# Antibody Fv substitutions against an (S)-ureidoglycine aminohydrolase cupin domain-containing protein

Target, from Hyphomicrobiales: MKSPTTKPRQKDIMTMQSDRSFQTDRIQRDRVTPDAQRKIASWTKWEANATEPFEIHYDRAVSFCVMEGRAKIAFTDGTSLDVQKDDFVTIKPDIKGVWTVIEPITNLYMYHDTGAPA

Starting Fv, with heavy (HC) and light (LC) chains each numbered sequentially: VH: QVQLVQSGAEVKKPGSSVKVSCKASGYKSRLSVTHWVRQAPGQGLEWIGWIYFLNGITEYNEKFKGKATITADESTNTAYMELSSLRSEDTAVYYCARRIFFSNDNYWGQGTLVTVSS VL: DIQMTQSPSTLSASVGDRVTITCRSSQSLDNSDIGGKLEWYQQKPGKAPKLLIYKISERQSGVPARFSGSGSGTEFTLTISSLQPDDFATYYCFQSGLQPPTFGQGTKVEVK

Backbone model:
């Protein structure tokens, strides 16, 4: 008879998910933390369907969490970023990106300073 | 100096196909979208579809799904549109237009007359 | 589908006139997921369209200051403050913020 089944611990299950950490001097993506999940509950919702790729100029720092869907972002500094459910992203100001929405996306977001969004 | 040059005029029989090319010179950017637009004699402008050079994603006007196929060759900086199952009502001037993100650049080809007659 | 309706379809005017062309969308462009993208094009016979105004009110490089754009929601306007001989042409609005991207039917500005 085979040995007793070992189940992954809760910590191990979360560690087994893909590593979503990504960072440049202006862009950070991580997996949303429990503390962040509580904070984002009151943030502004943004939804988008697949459309022509569109540009955004980040005049203000922004944080967002992807609640549903997938997108790709190509930044003018050559950085490329994929975003999907449970990604928490922070973008410092004075950078531009082109969004391509791959699967209809829902984000909760907050801008952190004064400035105009693209 | 950026230019979009389209392939020459075509005379086609009903039921055949045609492939129109649109080559850009003087600049190359993967952060660009090429639109295809047609104009039947004496008529307004009609949007056909677009292609994003970075990732090859396309969208089509529902009217042209199954009729038009849009592709791009990044190595030659050329977009293509193929029209299948040509009919007399497909007689038109076909334009390509390229939009480069984060610039004021919006370039149009000279147009390609496609004439469909028996 | 979103519809873009221009008025008037034809406009007779003289050099020096103030010309106003209106474009109405069947849906608000303010409420698009990516924001409304509205452009104005000029086309002369046998020529490709030429971009005049992008993002509702931004003049393209090399476009004379007499051309201006404005609007929001469902109504957008192209204004030529003092019509010049070079301005007799057909004008189109174009939106690409909502699917599908859509041209207006055009407004022909012709000599009176």
């Amino acid at each position: 008879m085979k040995s007793p089944t070992t189940k992954p611990r809760q910590k191990d299950i979360m560690t087994m998910q893909s590593d979503r950490s990504f960072q440049t001097d202006r862009i950070q993506r991580d997996r949303v933390t429990p503390d962040a999940q509580r904070k984002i509950a009151s943030w502004t919702k943004w939804e988008a369907n697949a459309t022509e790729p569109f540009e955004i100029h980040y005049d203000r720092a922004v944080s967002f969490c992807v609640m549903e869907g997938r997108a790709k972002i190509a930044f003018t500094d050559g950085t490329s970023l994929d975003v999907q459910k449970d990604d928490f992203v922070t973008i410092k100001p004075d950078i531009k990106g082109v969004w391509t929405v791959i699967e209809p996306i829902t984000n909760l977001y907050m801008y952190h300073d004064t400035g105009a969004p693209a | 100096q950026v230019q979009l040059v389209q392939s020459g005029a075509e005379v086609k029989k009903p039921g055949s196909s045609v492939k129109v090319s649109c080559k850009a010179s003087g600049y190359k950017s993967r952060l660009s979208v090429t639109h295809w637009v047609r104009q039947a004699p004496g008529q307004g402008l009609e949007w056909i579809g677009w292609i994003y050079f970075l990732n090859g994603i396309t969208e089509y006007n529902e009217k042209f799904k199954g009729k038009a196929t849009i592709t791009a060759d990044e190595s030659t900086n050329t977009a293509y549109m193929e029209l299948s199952s040509l009919r007399s009502e497909d007689t038109a001037v076909y334009y390509c237009a390229r939009r480069i993100f984060f610039s004021n650049d919006n370039y149009w080809g000279q147009g390609t007359l496609v004439t469909v007659s028996s | 589908d979103i519809q873009m309706t221009q008025s008037p379809s034809t406009l007779s005017a003289s050099v020096g006139d103030r010309v106003t062309i209106t474009c109405r969308s069947s849906q608000s462009l303010d409420n698009s997921d990516i924001g409304g993208k509205l452009e104005w094009y000029q086309q002369k016979p046998g020529k490709a369209p030429k971009l005049l105004i992008y993002k509702i009110s931004e003049r393209q490089s090399g476009v004379p200051a007499r051309f201006s754009g404005s609007g929001s929601g469902t109504e957008f306007t192209l204004t030529i403050s003092s019509l010049q001989p070079d301005d007799f042409a057909t004008y189109y609005c174009f939106q690409s913020g909502l699917q599908p991207p859509t041209f207006g039917q055009g407004t022909k500005v012709e000599v009176k």

All structures and binding outcomes were computed, and none was tested experimentally.

## Design 1: HC F102Y

HC Phe102, in CDR-H3, lay against target Glu55, Thr76, Lys96, Gly97 and Val98, with a backbone hydrogen bond to Glu55. The substitution was predicted to be strongly affinity-reducing. Tyrosine added hydrogen bonds to the target backbone at Ala74 and Val98 but lost Gly97, while LC Gln99 left target Thr51. The new bonds may not have repaid the cost of burying a hydroxyl.

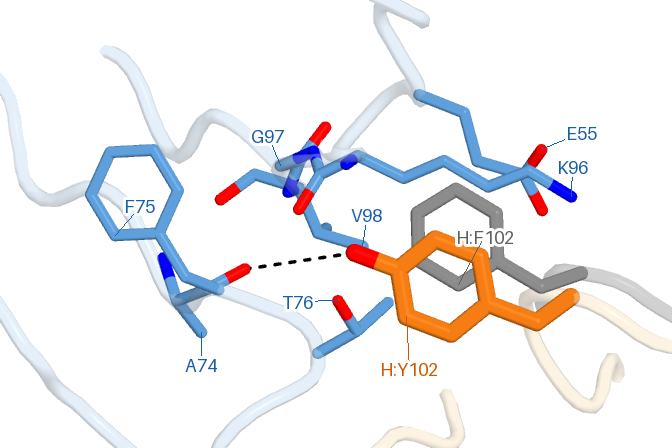
HC F102Y near target Glu55, Ala74 and Val98, with the old side chain gray, the new one orange and target residues blue. Throughout, dashed lines are the polar contacts of just the one model drawn; some don't hold up in repeat predictions, and the text doesn't count them.

## Design 2: HC F102L + LC I34V

HC Phe102 covered the patch around target Gly97, and LC Ile34 touched target Thr51 and Phe54. With both substitutions in place, the binder was predicted to underperform the running best. Valine kept those partners, but leucine lost Gly97 and HC Phe101 lost Phe54. Leucine possibly filled the site less well than a flat ring, although the substitutions were not tested separately.

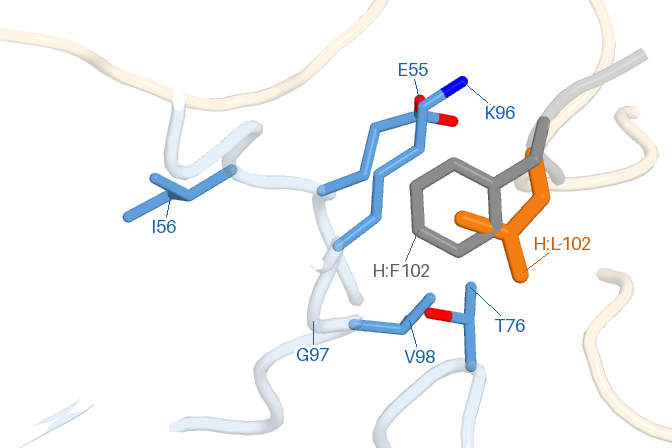
HC F102L near target Glu55, Thr76, Gly97 and Val98.

## Design 3: HC S103T

HC Ser103, in CDR-H3, had no lasting contact with the target. The mutant was expected to bind about as well as the running best. Threonine made none either, so its extra methyl apparently had nothing to engage.

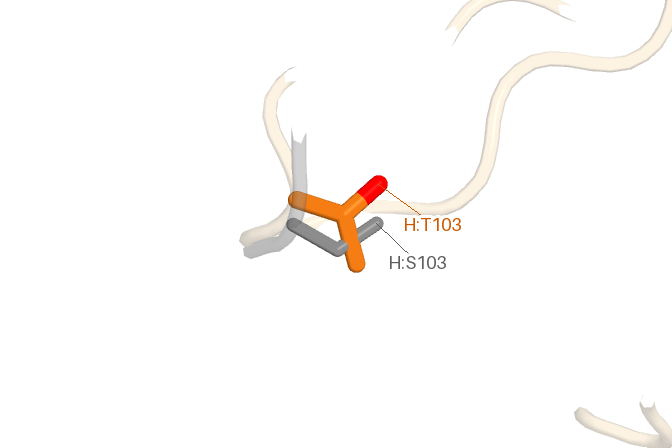
HC S103T, with no target residue near enough to draw.

## Design 4: HC R99K + LC D33I

HC Arg99 formed a salt bridge with target Glu52, while LC Asp33, in CDR-L1, grazed target Trp46 and Glu47. This set's predicted standing was level with the running best. Lysine lost the bridge, isoleucine settled against Trp46 and Phe54, and HC Ile57 reached target Thr100. Added hydrophobic contact may have offset the lost charge pair.

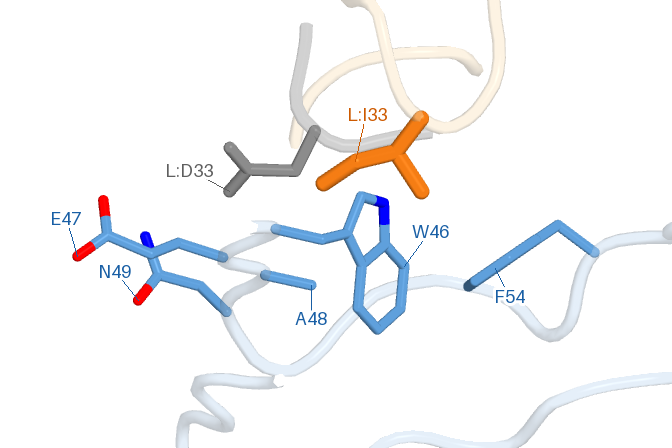
LC D33I near target Trp46, Glu47 and Phe54.

## Design 5: HC F101R + HC F102K

HC Phe101 rested on target Pro53, Phe54 and Val98, next to HC Phe102 on the Gly97 patch. Relative to the running best, the pair made the predicted interaction far weaker. No reliable binding arrangement emerged, so new contacts could not be assigned. Exchanging both rings for flexible cations probably dismantled the interface's hydrophobic center.

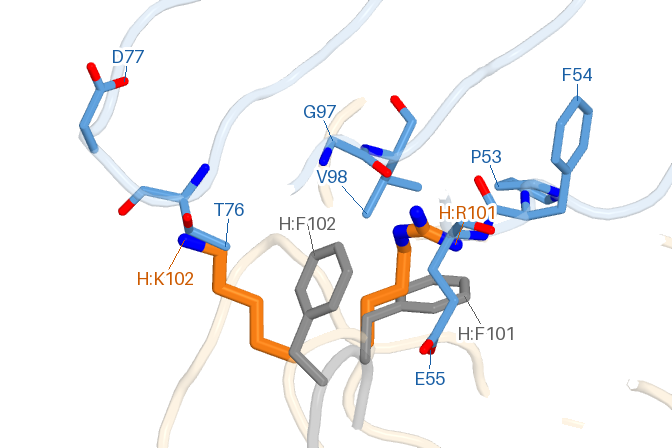
HC F101R + HC F102K laid onto the earlier pose, near target Pro53, Phe54, Glu55 and Val98.

## Design 6: HC Y52F

HC Tyr52, in CDR-H2, contacted target Pro53 and Val98. Predicted binding improved, and this design became the running best. Phenylalanine kept those partners, while HC His35 made closer contact with target Glu52 and HC Ile57 reached target Lys72 and Thr100. LC Gln99 drew back from target Thr51. Removing the hydroxyl plausibly let the heavy chain seat better on a nonpolar surface.

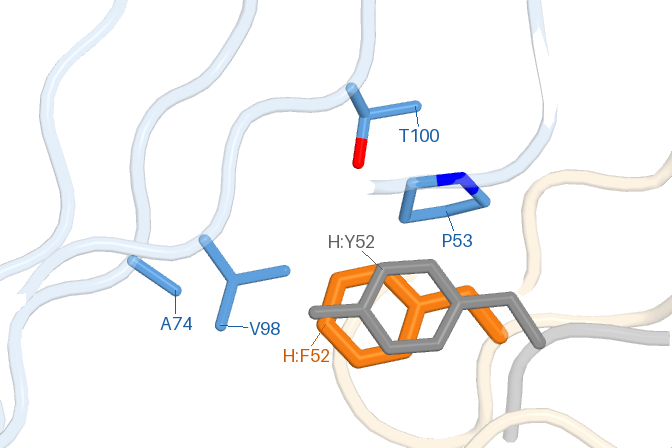
HC Y52F near target Pro53 and Val98.

## Design 7: LC N31Y + LC D33P

LC Asn31 had no persistent partner, and LC Asp33 now lay against target Trp46 and hydrogen-bonded to it. The pair was classed as affinity-neutral in the prediction. Tyrosine only brushed target Asn49, and proline stayed on Trp46 without the hydrogen bond, suggesting that this bond was dispensable or its loss compensated.

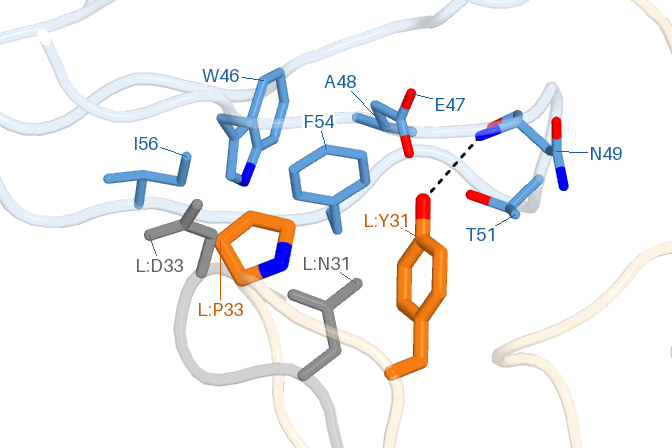
LC N31Y + LC D33P near target Trp46 and Asn49.

## Design 8: HC W50F

HC Trp50, in CDR-H2, spanned target Thr51, Glu52 and Pro53. With phenylalanine in place, the modelled binder underperformed the running best. The same partners remained, while HC Ile57 lost target Ile102 and HC Leu31 gained target Val98. The smaller ring probably covered this loop less fully.

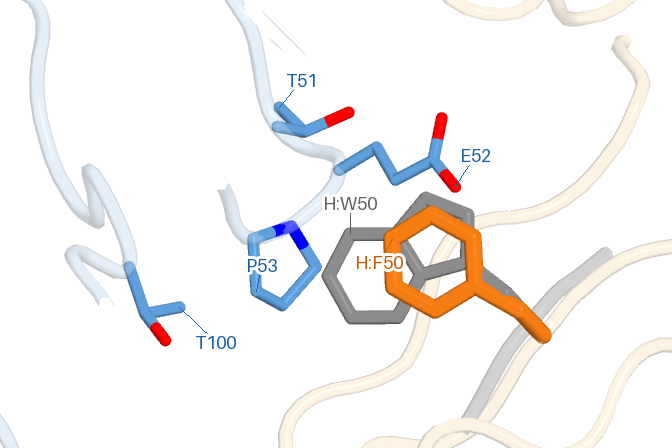
HC W50F near target Thr51, Glu52 and Pro53.

## Design 9: LC D33N

LC Asp33 touched and hydrogen-bonded to target Trp46. The mutant was expected to bind more tightly than the running best, and replaced it. Asparagine instead met target Ala48 and Phe54, hydrogen-bonding to Thr51 and the Asn49 backbone. A neutral amide can both donate and accept hydrogen bonds, which may suit this loop. Isoleucine and proline had also removed the charge, in paired substitutions, without a net gain.

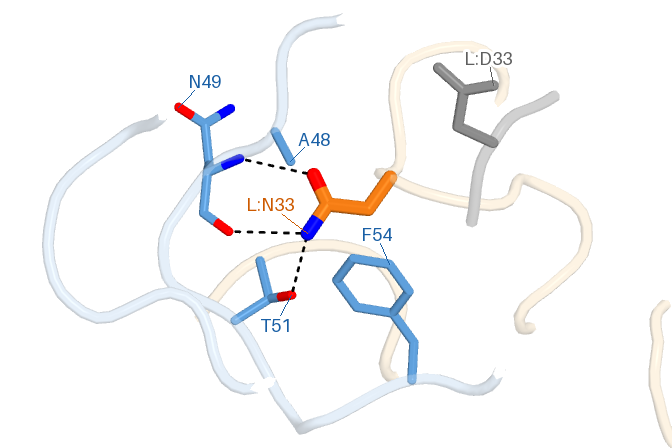
LC D33N near target Ala48, Asn49, Thr51 and Phe54, with the old binder laid onto the new pose.

## Design 10: HC F101V

HC Phe101 lay across target Pro53, Phe54, Glu55 and Val98. The substitution's computed standing was below the running best. Valine no longer reached Glu55, HC Phe102 lost target Thr76 and its backbone bond to Glu55, and HC Leu54 left target Ala74. The ring seemed to support neighboring contacts as well as its own.

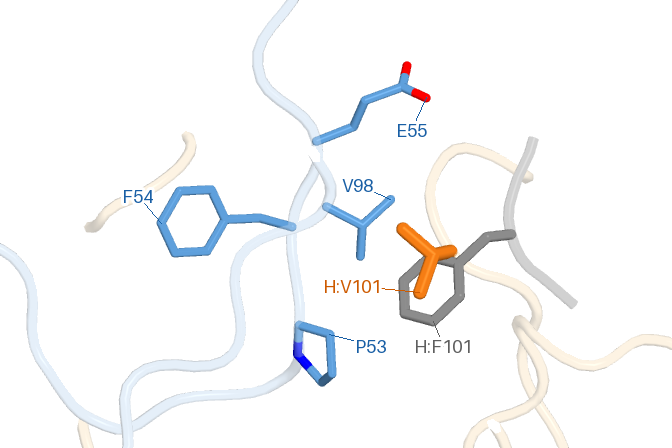
HC F101V near target Pro53, Phe54, Glu55 and Val98, with the old binder laid onto the new pose.

## Design 11: HC H35K + HC F52W

HC His35, in CDR-H1, touched and hydrogen-bonded to target Glu52, and HC Phe52 contacted target Pro53 and Val98. Together the substitutions made the predicted interaction much weaker than that of the running best. Lysine hardly reached Glu52, while tryptophan added target Ala74, which HC Leu54 lost. HC Arg99 switched its salt bridge from Glu52 to Glu55, and HC Asn55 lost its hydrogen bond to target Thr100. Either substitution could have upset this network, which a new bond from HC Trp47 to Glu52 apparently did not rescue.

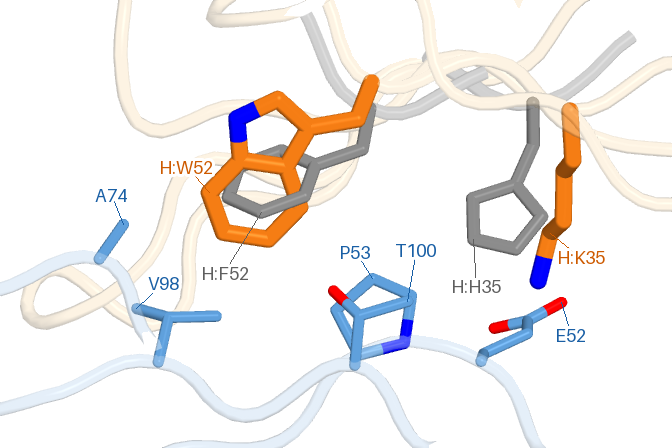
HC H35K + HC F52W near target Glu52, Pro53, Ala74 and Val98.

## Design 12: HC F102Q

HC Phe102 still occupied the site between target Glu55, Thr76 and Val98. Predicted binding deteriorated sharply versus the running best. Glutamine held no stable contact, and even the backbone bond disappeared. A flexible polar side chain probably could not anchor the loop here.

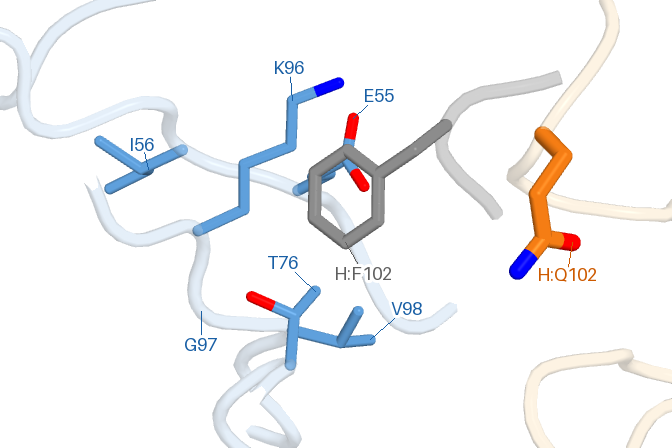
HC F102Q near target Glu55, Thr76, Gly97 and Val98.

## Design 13: HC H35Q

HC His35 both pressed against target Glu52 and hydrogen-bonded to it. The substitution was predicted to be affinity-reducing. Glutamine preserved the bond but not the packing, suggesting that the imidazole's shape mattered alongside its polarity.

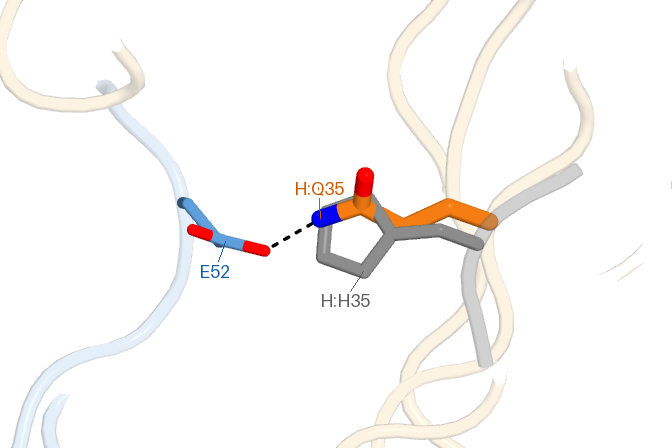
HC H35Q near target Glu52.

## Design 14: LC Q99N

LC Gln99, in CDR-L3, only skimmed target Ala50, Thr51 and Glu52. With asparagine in place, the binder roughly matched the running best in the prediction, and the substitution was not kept. It gained a hydrogen bond to the Ala50 backbone, perhaps worth little at the rim, where water competes.

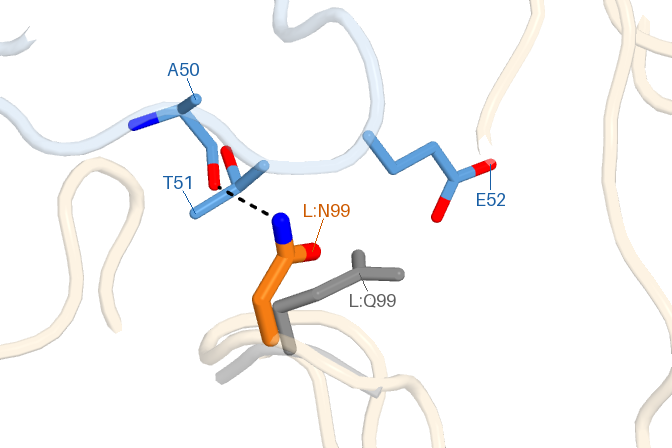
LC Q99N near target Ala50, Thr51 and Glu52.

## Design 15: HC L31F + HC I57V

HC Leu31, in CDR-H1, touched target Thr76, and HC Ile57, in CDR-H2, met target Lys72, Thr100 and Ile102. The mutant was expected to bind more strongly than the running best, and both substitutions were carried forward. Phenylalanine extended across target Ala74, Thr76 and Val98, valine kept isoleucine's partners, and HC Asn55 gained Lys72. Broader coverage of the strands was a plausible cause, but neither substitution was isolated.

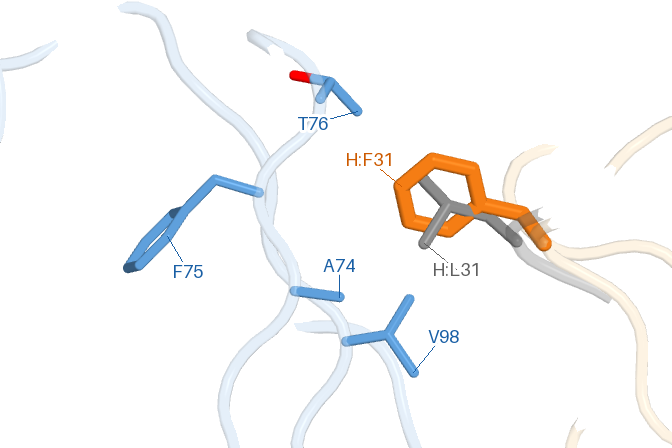
HC L31F near target Ala74, Thr76 and Val98.

## Design 16: HC F101I

HC Phe101 contacted target Pro53, Phe54, Glu55 and Val98. The substitution's predicted standing fell below the running best. Isoleucine kept only Pro53 and Val98, HC Phe31 lost target Ala74, and LC Lys37 lost its salt bridge to target Glu52. As with valine, a branched aliphatic side chain seemed to lack the ring's reach.

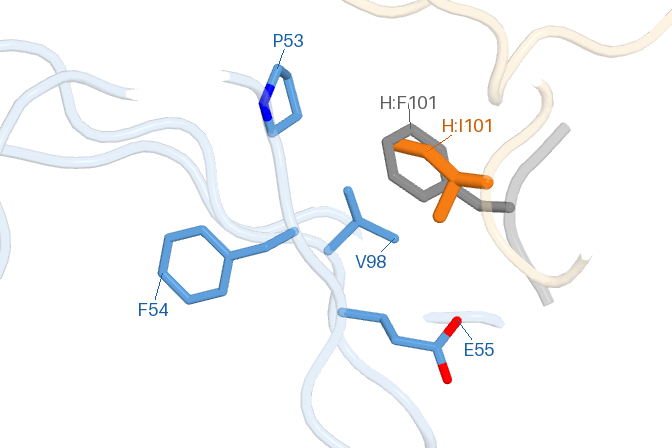
HC F101I near target Pro53, Phe54, Glu55 and Val98.

## Design 17: HC R99K

HC Arg99 formed a salt bridge with target Glu52. Relative to the running best, lysine made the predicted interaction neither clearly stronger nor weaker, and arginine stayed. Unlike in design 4, lysine retained the bridge, so either cation appeared acceptable.

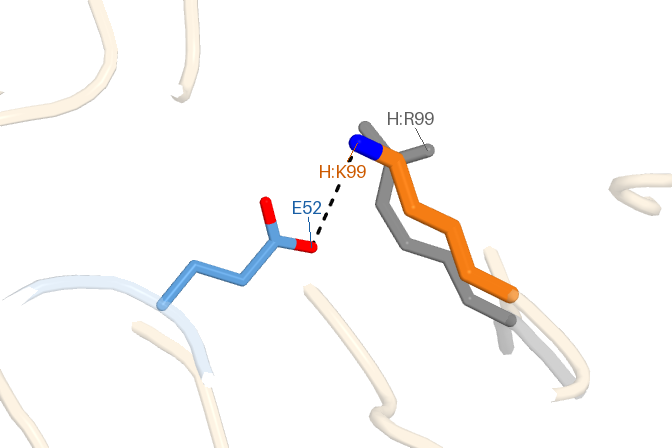
HC R99K near target Glu52.

## The final design and what the target wants

Design 15 was the overall best, carrying HC L31F + HC Y52F + HC I57V + LC D33N. It was predicted to bind far better than the starting Fv, with a confidently modelled interface.

Final sequence: VH: QVQLVQSGAEVKKPGSSVKVSCKASGYKSRFSVTHWVRQAPGQGLEWIGWIFFLNGVTEYNEKFKGKATITADESTNTAYMELSSLRSEDTAVYYCARRIFFSNDNYWGQGTLVTVSS VL: DIQMTQSPSTLSASVGDRVTITCRSSQSLDNSNIGGKLEWYQQKPGKAPKLLIYKISERQSGVPARFSGSGSGTEFTLTISSLQPDDFATYYCFQSGLQPPTFGQGTKVEVK

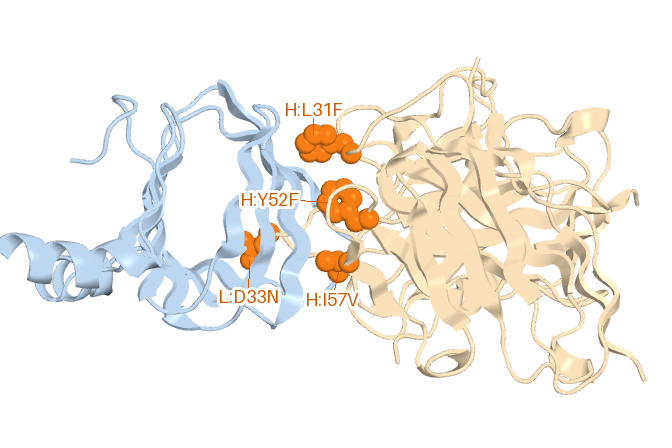
The final complex, with the target pale blue, the binder pale orange and side chains that differ from the start as orange spheres.

The predictions favored aromatic coverage of the target surface around Pro53 and Val98. HC 101 and HC 102 both did best as phenylalanine, with the latter reaching target Gly97 and holding a backbone bond to Glu55. Phenylalanine was also favored at HC 52 and, together with HC Val57, at HC 31. Tryptophan at HC 50 was preferred over the target's Thr51–Pro53 loop.

Target Glu52 was the polar focus, hydrogen-bonded by HC His35 and LC Ser96 and bridged by HC Arg99 and LC Lys37. Histidine was preferred at HC 35, whereas HC 99 tolerated lysine. Asparagine was favored at LC 33, although it touched only target Trp46 in the final model, leaving the reason uncertain. The substitutions tried at HC 103, LC 31 and LC 99 made little difference.

The predictions argued against ring hydroxyls at HC 52 and HC 102, polar or charged replacements for the CDR-H3 phenylalanines, and smaller side chains at HC 50 and HC 101. Extra hydrogen bonds did not by themselves ensure better predicted binding.